# Reading the interface between a minibinder and ribosomal protein bS16

The surface covered by this binder was a stretch of β-strands and adjoining loops, where nonpolar side chains lay among polar and charged ones. It belonged to small ribosomal subunit protein bS16 from Chlamydia trachomatis serovar A.

Target sequence: MALKIRLRQQGCKNHVVYRLVLADVESPRDGKYIELLGWYDPHSEQNYQLKSERIFYWLNQGAELTEKAGALVKQGAPGVYAELMAKKVARRAVVRQKRRAYRQRLAARKAEAAAK

The binder was an 80-residue miniprotein with two helices.

Starting sequence: SMSLKERKKKVLREMAREVVSLERPVFNIEFKLDELERLAEGDGKMLKRIDKAKKIAYKAFKKLVMIQEEIEQMLKELDN

Computed backbone of the complex, before any changes:
Amino acid sequence: MALKIRLRQQGCKNHVVYRLVLADVESPRDGKYIELLGWYDPHSEQNYQLKSERIFYWLNQGAELTEKAGALVKQGAPGVYAELMAKKVARRAVVRQKRRAYRQRLAARKAEAAAK
Amino acid sequence: SMSLKERKKKVLREMAREVVSLERPVFNIEFKLDELERLAEGDGKMLKRIDKAKKIAYKAFKKLVMIQEEIEQMLKELDN
């Protein structure tokens, strides 16, 4: 199951409110979501509430974060966002290290073959 | 010596603050319904009631936004 954290609109013509939701990527846009993760009302003084622990949980489970939802999380739960980015950097470094090691082994095999 | 127009605006702004203050409690009810849904796994009767309550809470929030839009329109019309 591919999961996304995304924004869903609710409200009226001149007063749009956003819901931050966990949903299946294949789910209809107007239909079901799995979990309500927060809300954002750009027209209000107390204009958002995010369930930071639930957002962090689902991101660690591999949920994708849409660009617009990511902007809200960065603004409203910057600690969660920063930790996610730090994990991304660390994982990329591990992948690069594994690819480098593989390329070094391949080059060694190639050099060995050429010496014959 | 506040004018009638200014007195109307003051009431409208006070109403807007009250409506906005209700948004967080309504969303908190929706958050709790999601939590209860997870706890009610396997209880089909309770899950059915939770689903009904979530639909009602979603509609209730939309009604709050509709009131706020009417307030915003009245403020606009006072400035015409």

All structures and effects on binding described here came from computation rather than experiment. Each mutant was built from, and compared with, the working design, meaning the best design up to that point. Mutations were always in the binder, and target residues are identified as such.

## 1. F27->D

This mutation replaced an aromatic ring on helix 1 with a short acid. The starting design had no reliable placement on the target, so F27 had no assignable partners. The change seemed to hurt predicted binding and was dropped. The mutant could not be placed reliably either, leaving no contacts to explain the result.

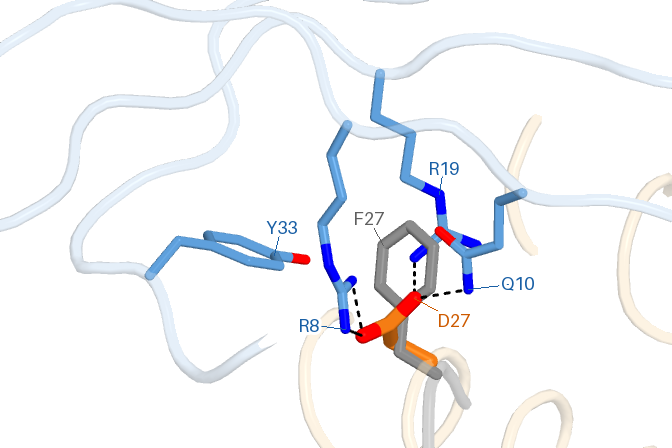
F27->D with the old binder laid onto the new pose, showing the old side chain in gray, the new one in orange and target R8, Q10, R19 and Y33 in blue. Throughout, dashed lines are the polar contacts of just the one model drawn; only those that persist from model to model count as bonds in the text.

## 2. F31->V

Another helix 1 phenylalanine, its partners also unknown, became a smaller, branched valine. Swapped into the working design, the mutation was predicted to impair binding and was not kept. The binding geometry stayed uncertain, and so did the cause.

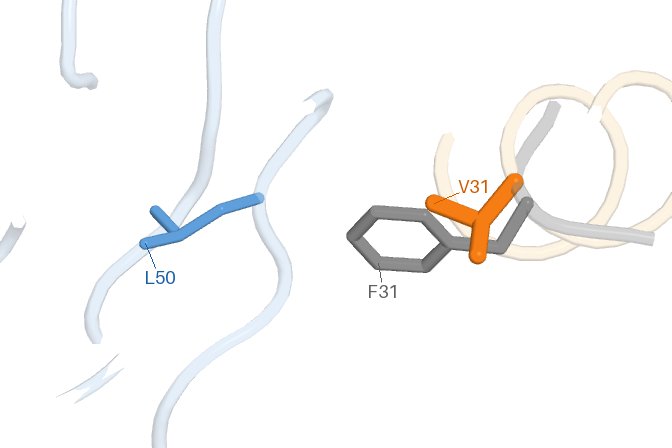
F31->V near target L50, with the old binder laid onto the new pose.

## 3. Q68->S

On helix 2, Q68, with no established contacts, was shortened to serine. With S68 in place, the binder underperformed the working design in the predictions. No trustworthy complex emerged. Serine has less reach than glutamine and favors helices less, but neither could be confirmed as the reason.

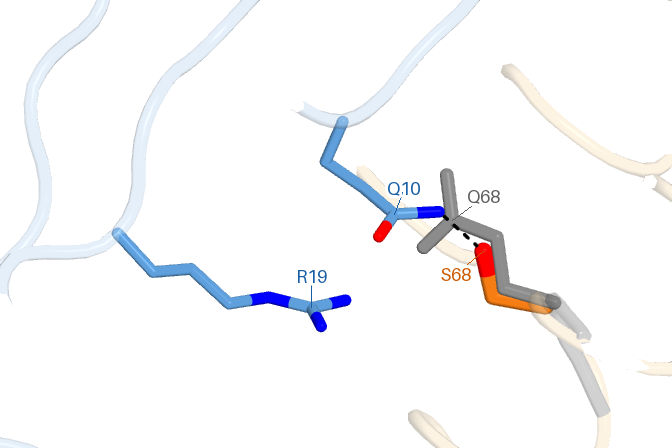
Q68->S near target Q10 and R19, with the old binder laid onto the new pose.

## 4. F31->S

F31, still without known partners, was exchanged for a small polar side chain. This appeared to weaken computed binding, and the starting sequence remained the working design. Again the model settled on no dependable arrangement that could explain why.

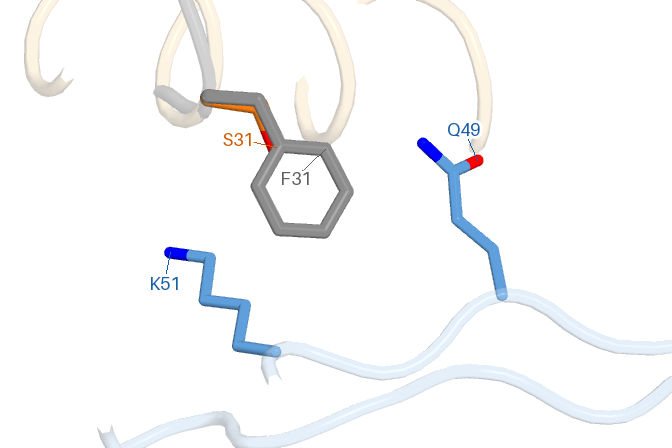
F31->S near target Q49 and K51, with the old binder laid onto the new pose.

## 5. V65->I

V65 on helix 2, whose contacts were likewise undefined, was lengthened by one carbon. Introduced into the working design, isoleucine boosted predicted binding and was carried forward.

The binder now took a definite position, with I65 resting against target G11, C12, H15 and V17. Glycine has no side chain and leaves room for a partner to approach, so the longer hydrocarbon may have filled this patch better than valine could.

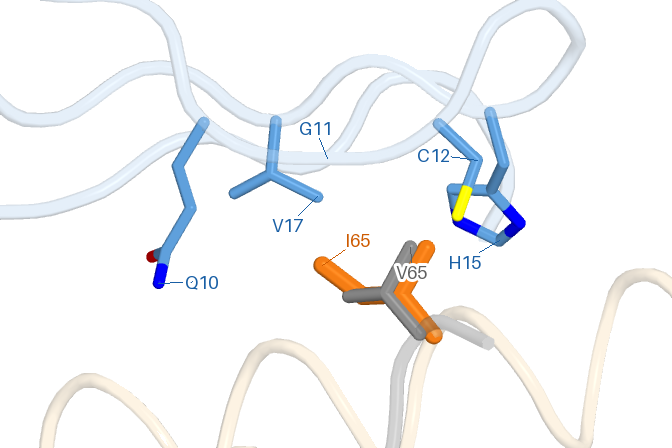
V65->I with target Q10, G11, C12, H15 and V17.

## 6. F31->T + Q68->K

F31 lay across target L36, L37, G38, W39, Q49 and K51, while Q68 touched and hydrogen-bonded to target H15. With both mutations in place, the binder was predicted to outperform the working design, and it took over that role.

Of the ring's partners, T31 retained only target K51. K68 stayed against target H15 and formed a salt bridge with target D41. Nearby, binder F27 gained target G38 and Q49 while leaving target R19. The new charge pair and the repacking on helix 1 were both plausible contributors, but their shares could not be separated.

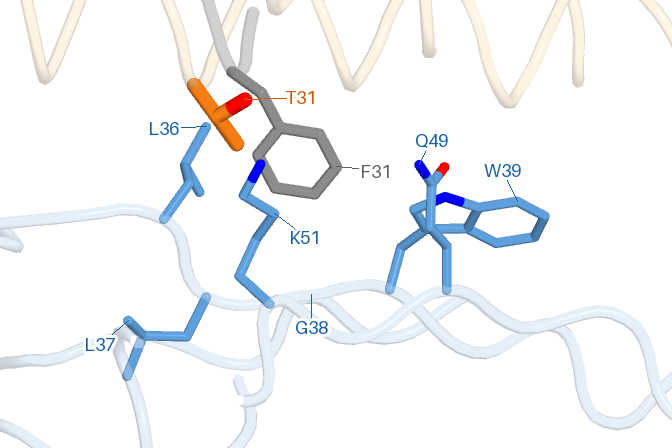
F31->T with target L36, L37, G38, W39, Q49 and K51.

## 7. R24->Q + K62->D

R24 on helix 1 leaned on target Q49, and K62 on helix 2 lay along target Q10 and G11. The pair of mutations seemed to hurt predicted binding severely and was discarded.

The binder no longer had a reliable placement. Arginine and lysine offer long carbon chains for packing as well as positive charge, and losing either property, at either position, could have been responsible.

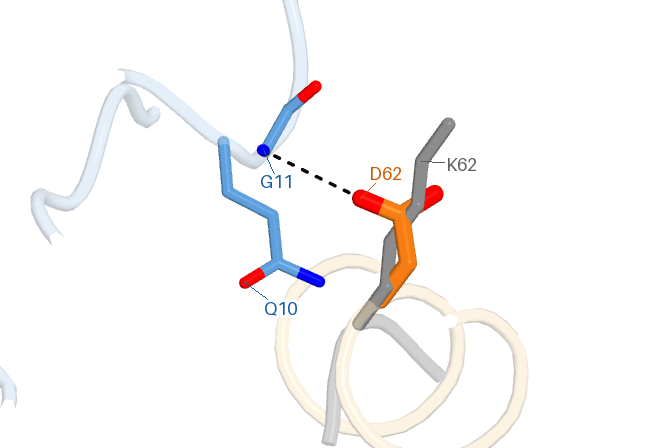
K62->D with target Q10 and G11.

## 8. T31->V + E72->R

T31 touched target K51, and E72 on helix 2 hydrogen-bonded to target H15. Swapped into the working design, these changes impaired modelled binding, so the pair was set aside.

V31 reached target L36 as well as K51, whereas R72 only grazed target H43. Binder F27 lost target Q49 and K51, and binder E30 lost target L36. Valine may have disturbed its helix 1 neighbors, although this mutant alone could not assign the blame.

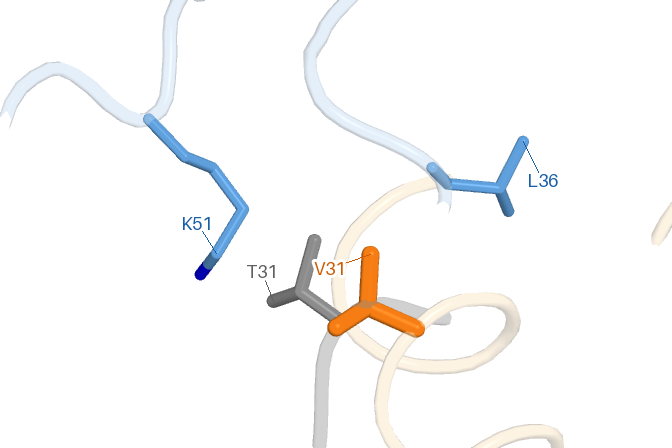
T31->V with target L36 and K51.

## 9. K68->H

K68 rested on target H15 and paired with target D41. With histidine in its place, the binder fell far below the working design in the predictions, and lysine was retained.

No convincing complex remained. Histidine is shorter than lysine and mostly uncharged at neutral pH, so it probably could not sustain the salt bridge. A need for reach would also fit the earlier result with serine.

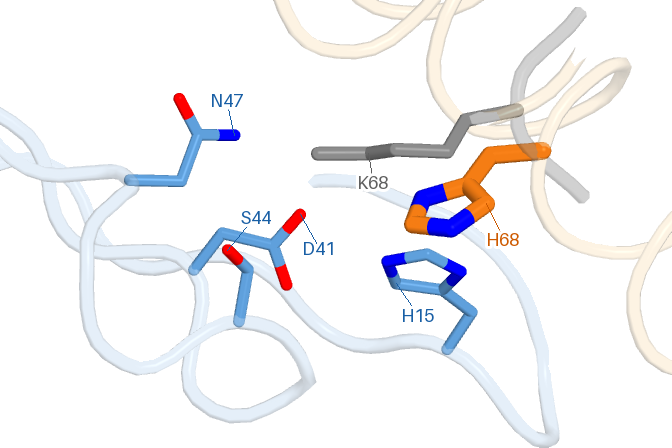
K68->H with target H15, D41, S44 and N47.

## 10. E72->R

This time E72, the hydrogen-bond partner of target H15, was changed alone. The charge reversal seemed to help predicted binding and entered the working design.

R72 merely brushed target N14, while binder E69 moved its hydrogen bond from the backbone of target N14 to target H15. The benefit may therefore have been indirect. The comparison also pointed to T31->V as the liability in mutant 8, at least alongside R72.

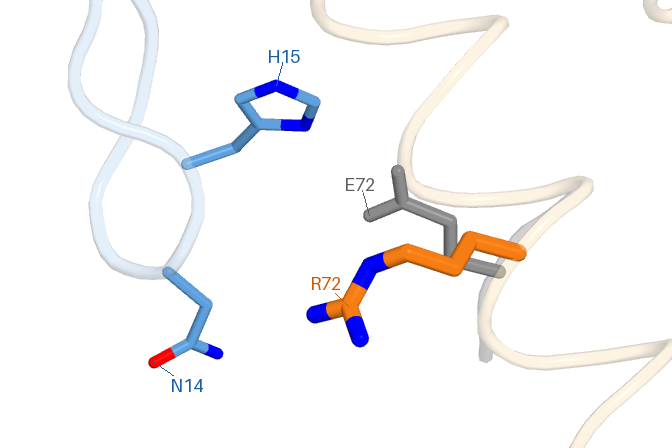
E72->R with target N14 and H15.

## 11. R38->E

R38 on helix 1 formed a salt bridge with target E35 but also sat near the positive charge of target R54. Placed in the working design, glutamate reduced computed binding and was rejected.

E38 made only glancing contact with target R54, and binder K68 lost a hydrogen bond to target S44. Giving up an established salt bridge apparently cost more than relieving the repulsion returned.

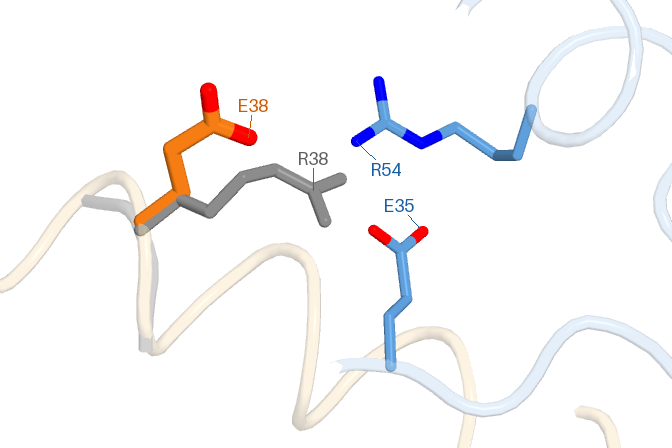
R38->E with target E35 and R54.

## 12. F61->W

F61 on helix 2 sat against target R19 and W39. With the larger tryptophan in place, the binder was predicted to underperform the working design by a wide margin, so phenylalanine stayed.

W61 kept those partners and added target V17. However, binder Y58 lost its hydrogen bonds to target R8 and Q10, and binder E23 came away from target W39. The bulkier ring probably pushed neighboring parts of the interface out of alignment, outweighing its own extra contact.

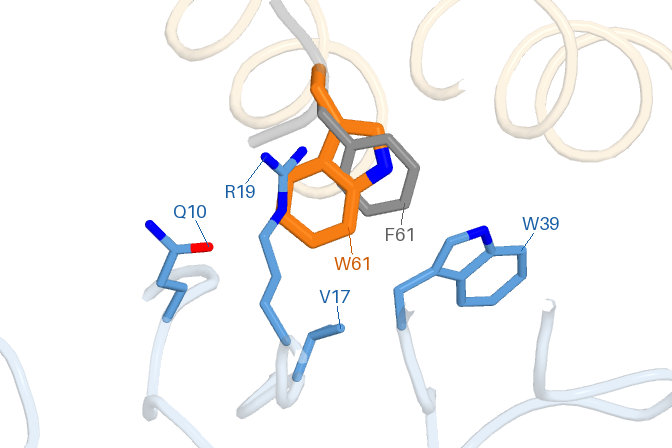
F61->W with target Q10, V17, R19 and W39.

## 13. E23->M + E69->S

E23 on helix 1 touched target W39, close to the like charge of target D41. E69 on helix 2 contacted target C12, N14 and H15, hydrogen-bonding to the last. Together the mutations appeared to strengthen predicted binding, and both were adopted.

M23 kept the contact with target W39 without bringing an acid near target D41, and S69 touched only target H15. Binder V20 gained target N47, binder I65 gained target Q10, and binder R72 hydrogen-bonded to the backbone of target N14. Reduced repulsion, a closer fit at the target loop, or both could have accounted for the gain.

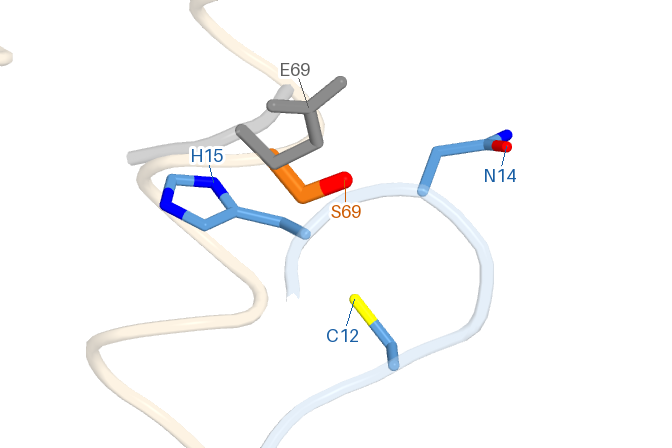
E69->S with target C12, N14 and H15.

## 14. R38->V + R72->Q

R38 paired with target E35, while R72 hydrogen-bonded to target H43 and the backbone of target N14. Swapped into the working design, the neutral replacements impaired predicted binding and were dropped.

V38 found no lasting partner, and Q72 hydrogen-bonded to target H15 instead. A new salt bridge between binder D34 and target K51 evidently did not compensate. The loss of either arginine could have mattered.

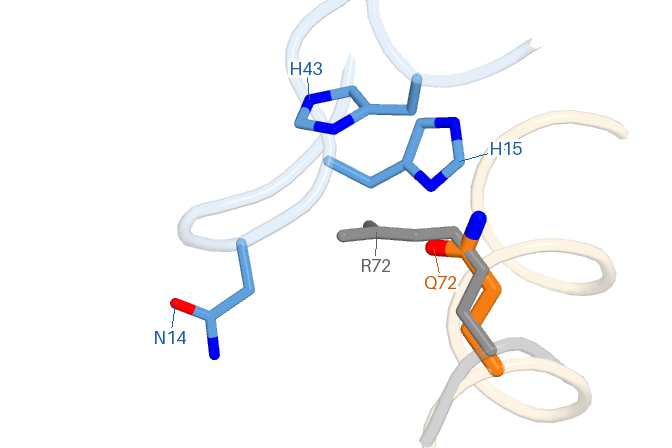
R72->Q with target N14, H15 and H43.

## 15. E41->K

Binder E41 lay in a loop and made no persistent contact with the target. With lysine in place, the binder roughly matched the working design in the predictions, and E41 was kept. K41 had no stable partner either, which probably explained why reversing the charge mattered so little.

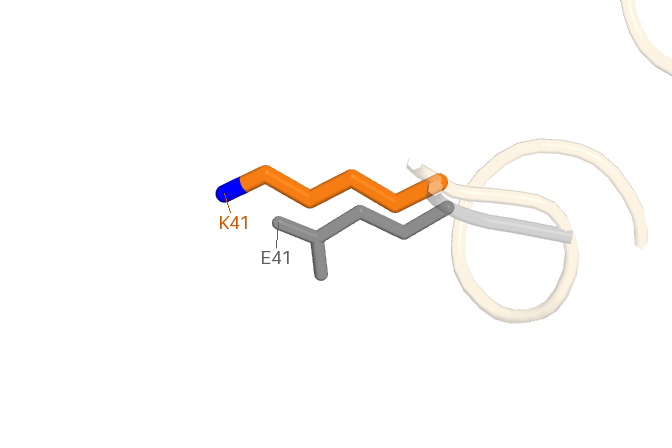
E41->K, with no target residue close enough to be drawn.

## 16. M23->K

M23, lying against target W39, was replaced with a positively charged side chain. The mutation seemed to hurt modelled binding and was not carried forward.

K23 still touched target W39 and even formed a salt bridge with target D41, but binder V20, F27 and I65 lost target N47, L37 and Q10, respectively. Since binder K68 already paired with that aspartate, another lysine may have added little while being costly to strip of water.

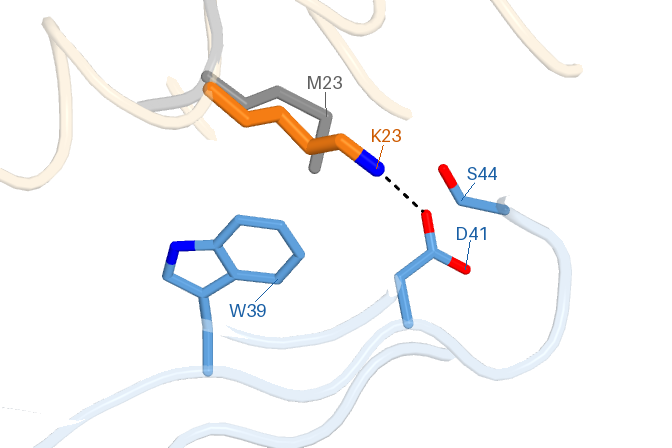
M23->K with target W39, D41 and S44.

## 17. T31->A

T31, in contact with target K51, was trimmed to alanine. Swapped into the working design, the change left predicted binding about the same, so threonine remained. A31 still reached target K51, suggesting that the threonine's hydroxyl and branching were dispensable.

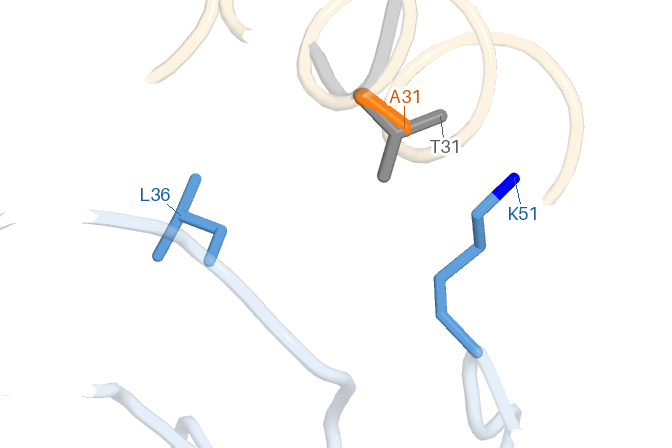
T31->A with target L36 and K51.

## What the predictions favored

The best design overall was mutant 13, carrying E23->M + F31->T + V65->I + Q68->K + E69->S + E72->R. Its predicted binding was far better than that of the start, although confidence in the modelled interface was only moderate.

Final sequence: SMSLKERKKKVLREMAREVVSLMRPVFNIETKLDELERLAEGDGKMLKRIDKAKKIAYKAFKKLIMIKSEIRQMLKELDN

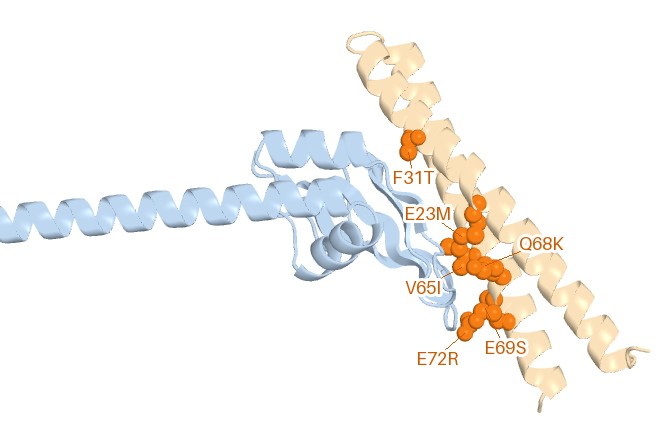
The final complex, with the target in pale blue, the binder in pale orange and side chains that differ from the start as orange spheres.

The predictions favored a nonpolar center of well-matched size. Binder F27 covered target L37, G38 and W39, with binder M23 and F61 meeting the same tryptophan. Isoleucine at 65 suited the patch around target G11 and V17, while binder Y58 combined packing with hydrogen bonds to target R8 and Q10.

Around that center, they favored long, positive binder side chains: K68 facing target D41, R38 facing target E35, and R72 reaching target N14 and H43. Binder R24 and K62 also appeared worth keeping, though they were tested only together. Threonine or alanine served at position 31 in the final setting, and serine was accommodated at 69.

The changes to avoid, by these predictions, were above all tryptophan at 61, histidine at 68 and R24->Q + K62->D. Lysine at 23, an acid at 27 or 38, valine at 31, and serine at 31 or 68 also fared worse in the backgrounds tested. An added contact or salt bridge was no guarantee of better computed binding when the surrounding interface gave way.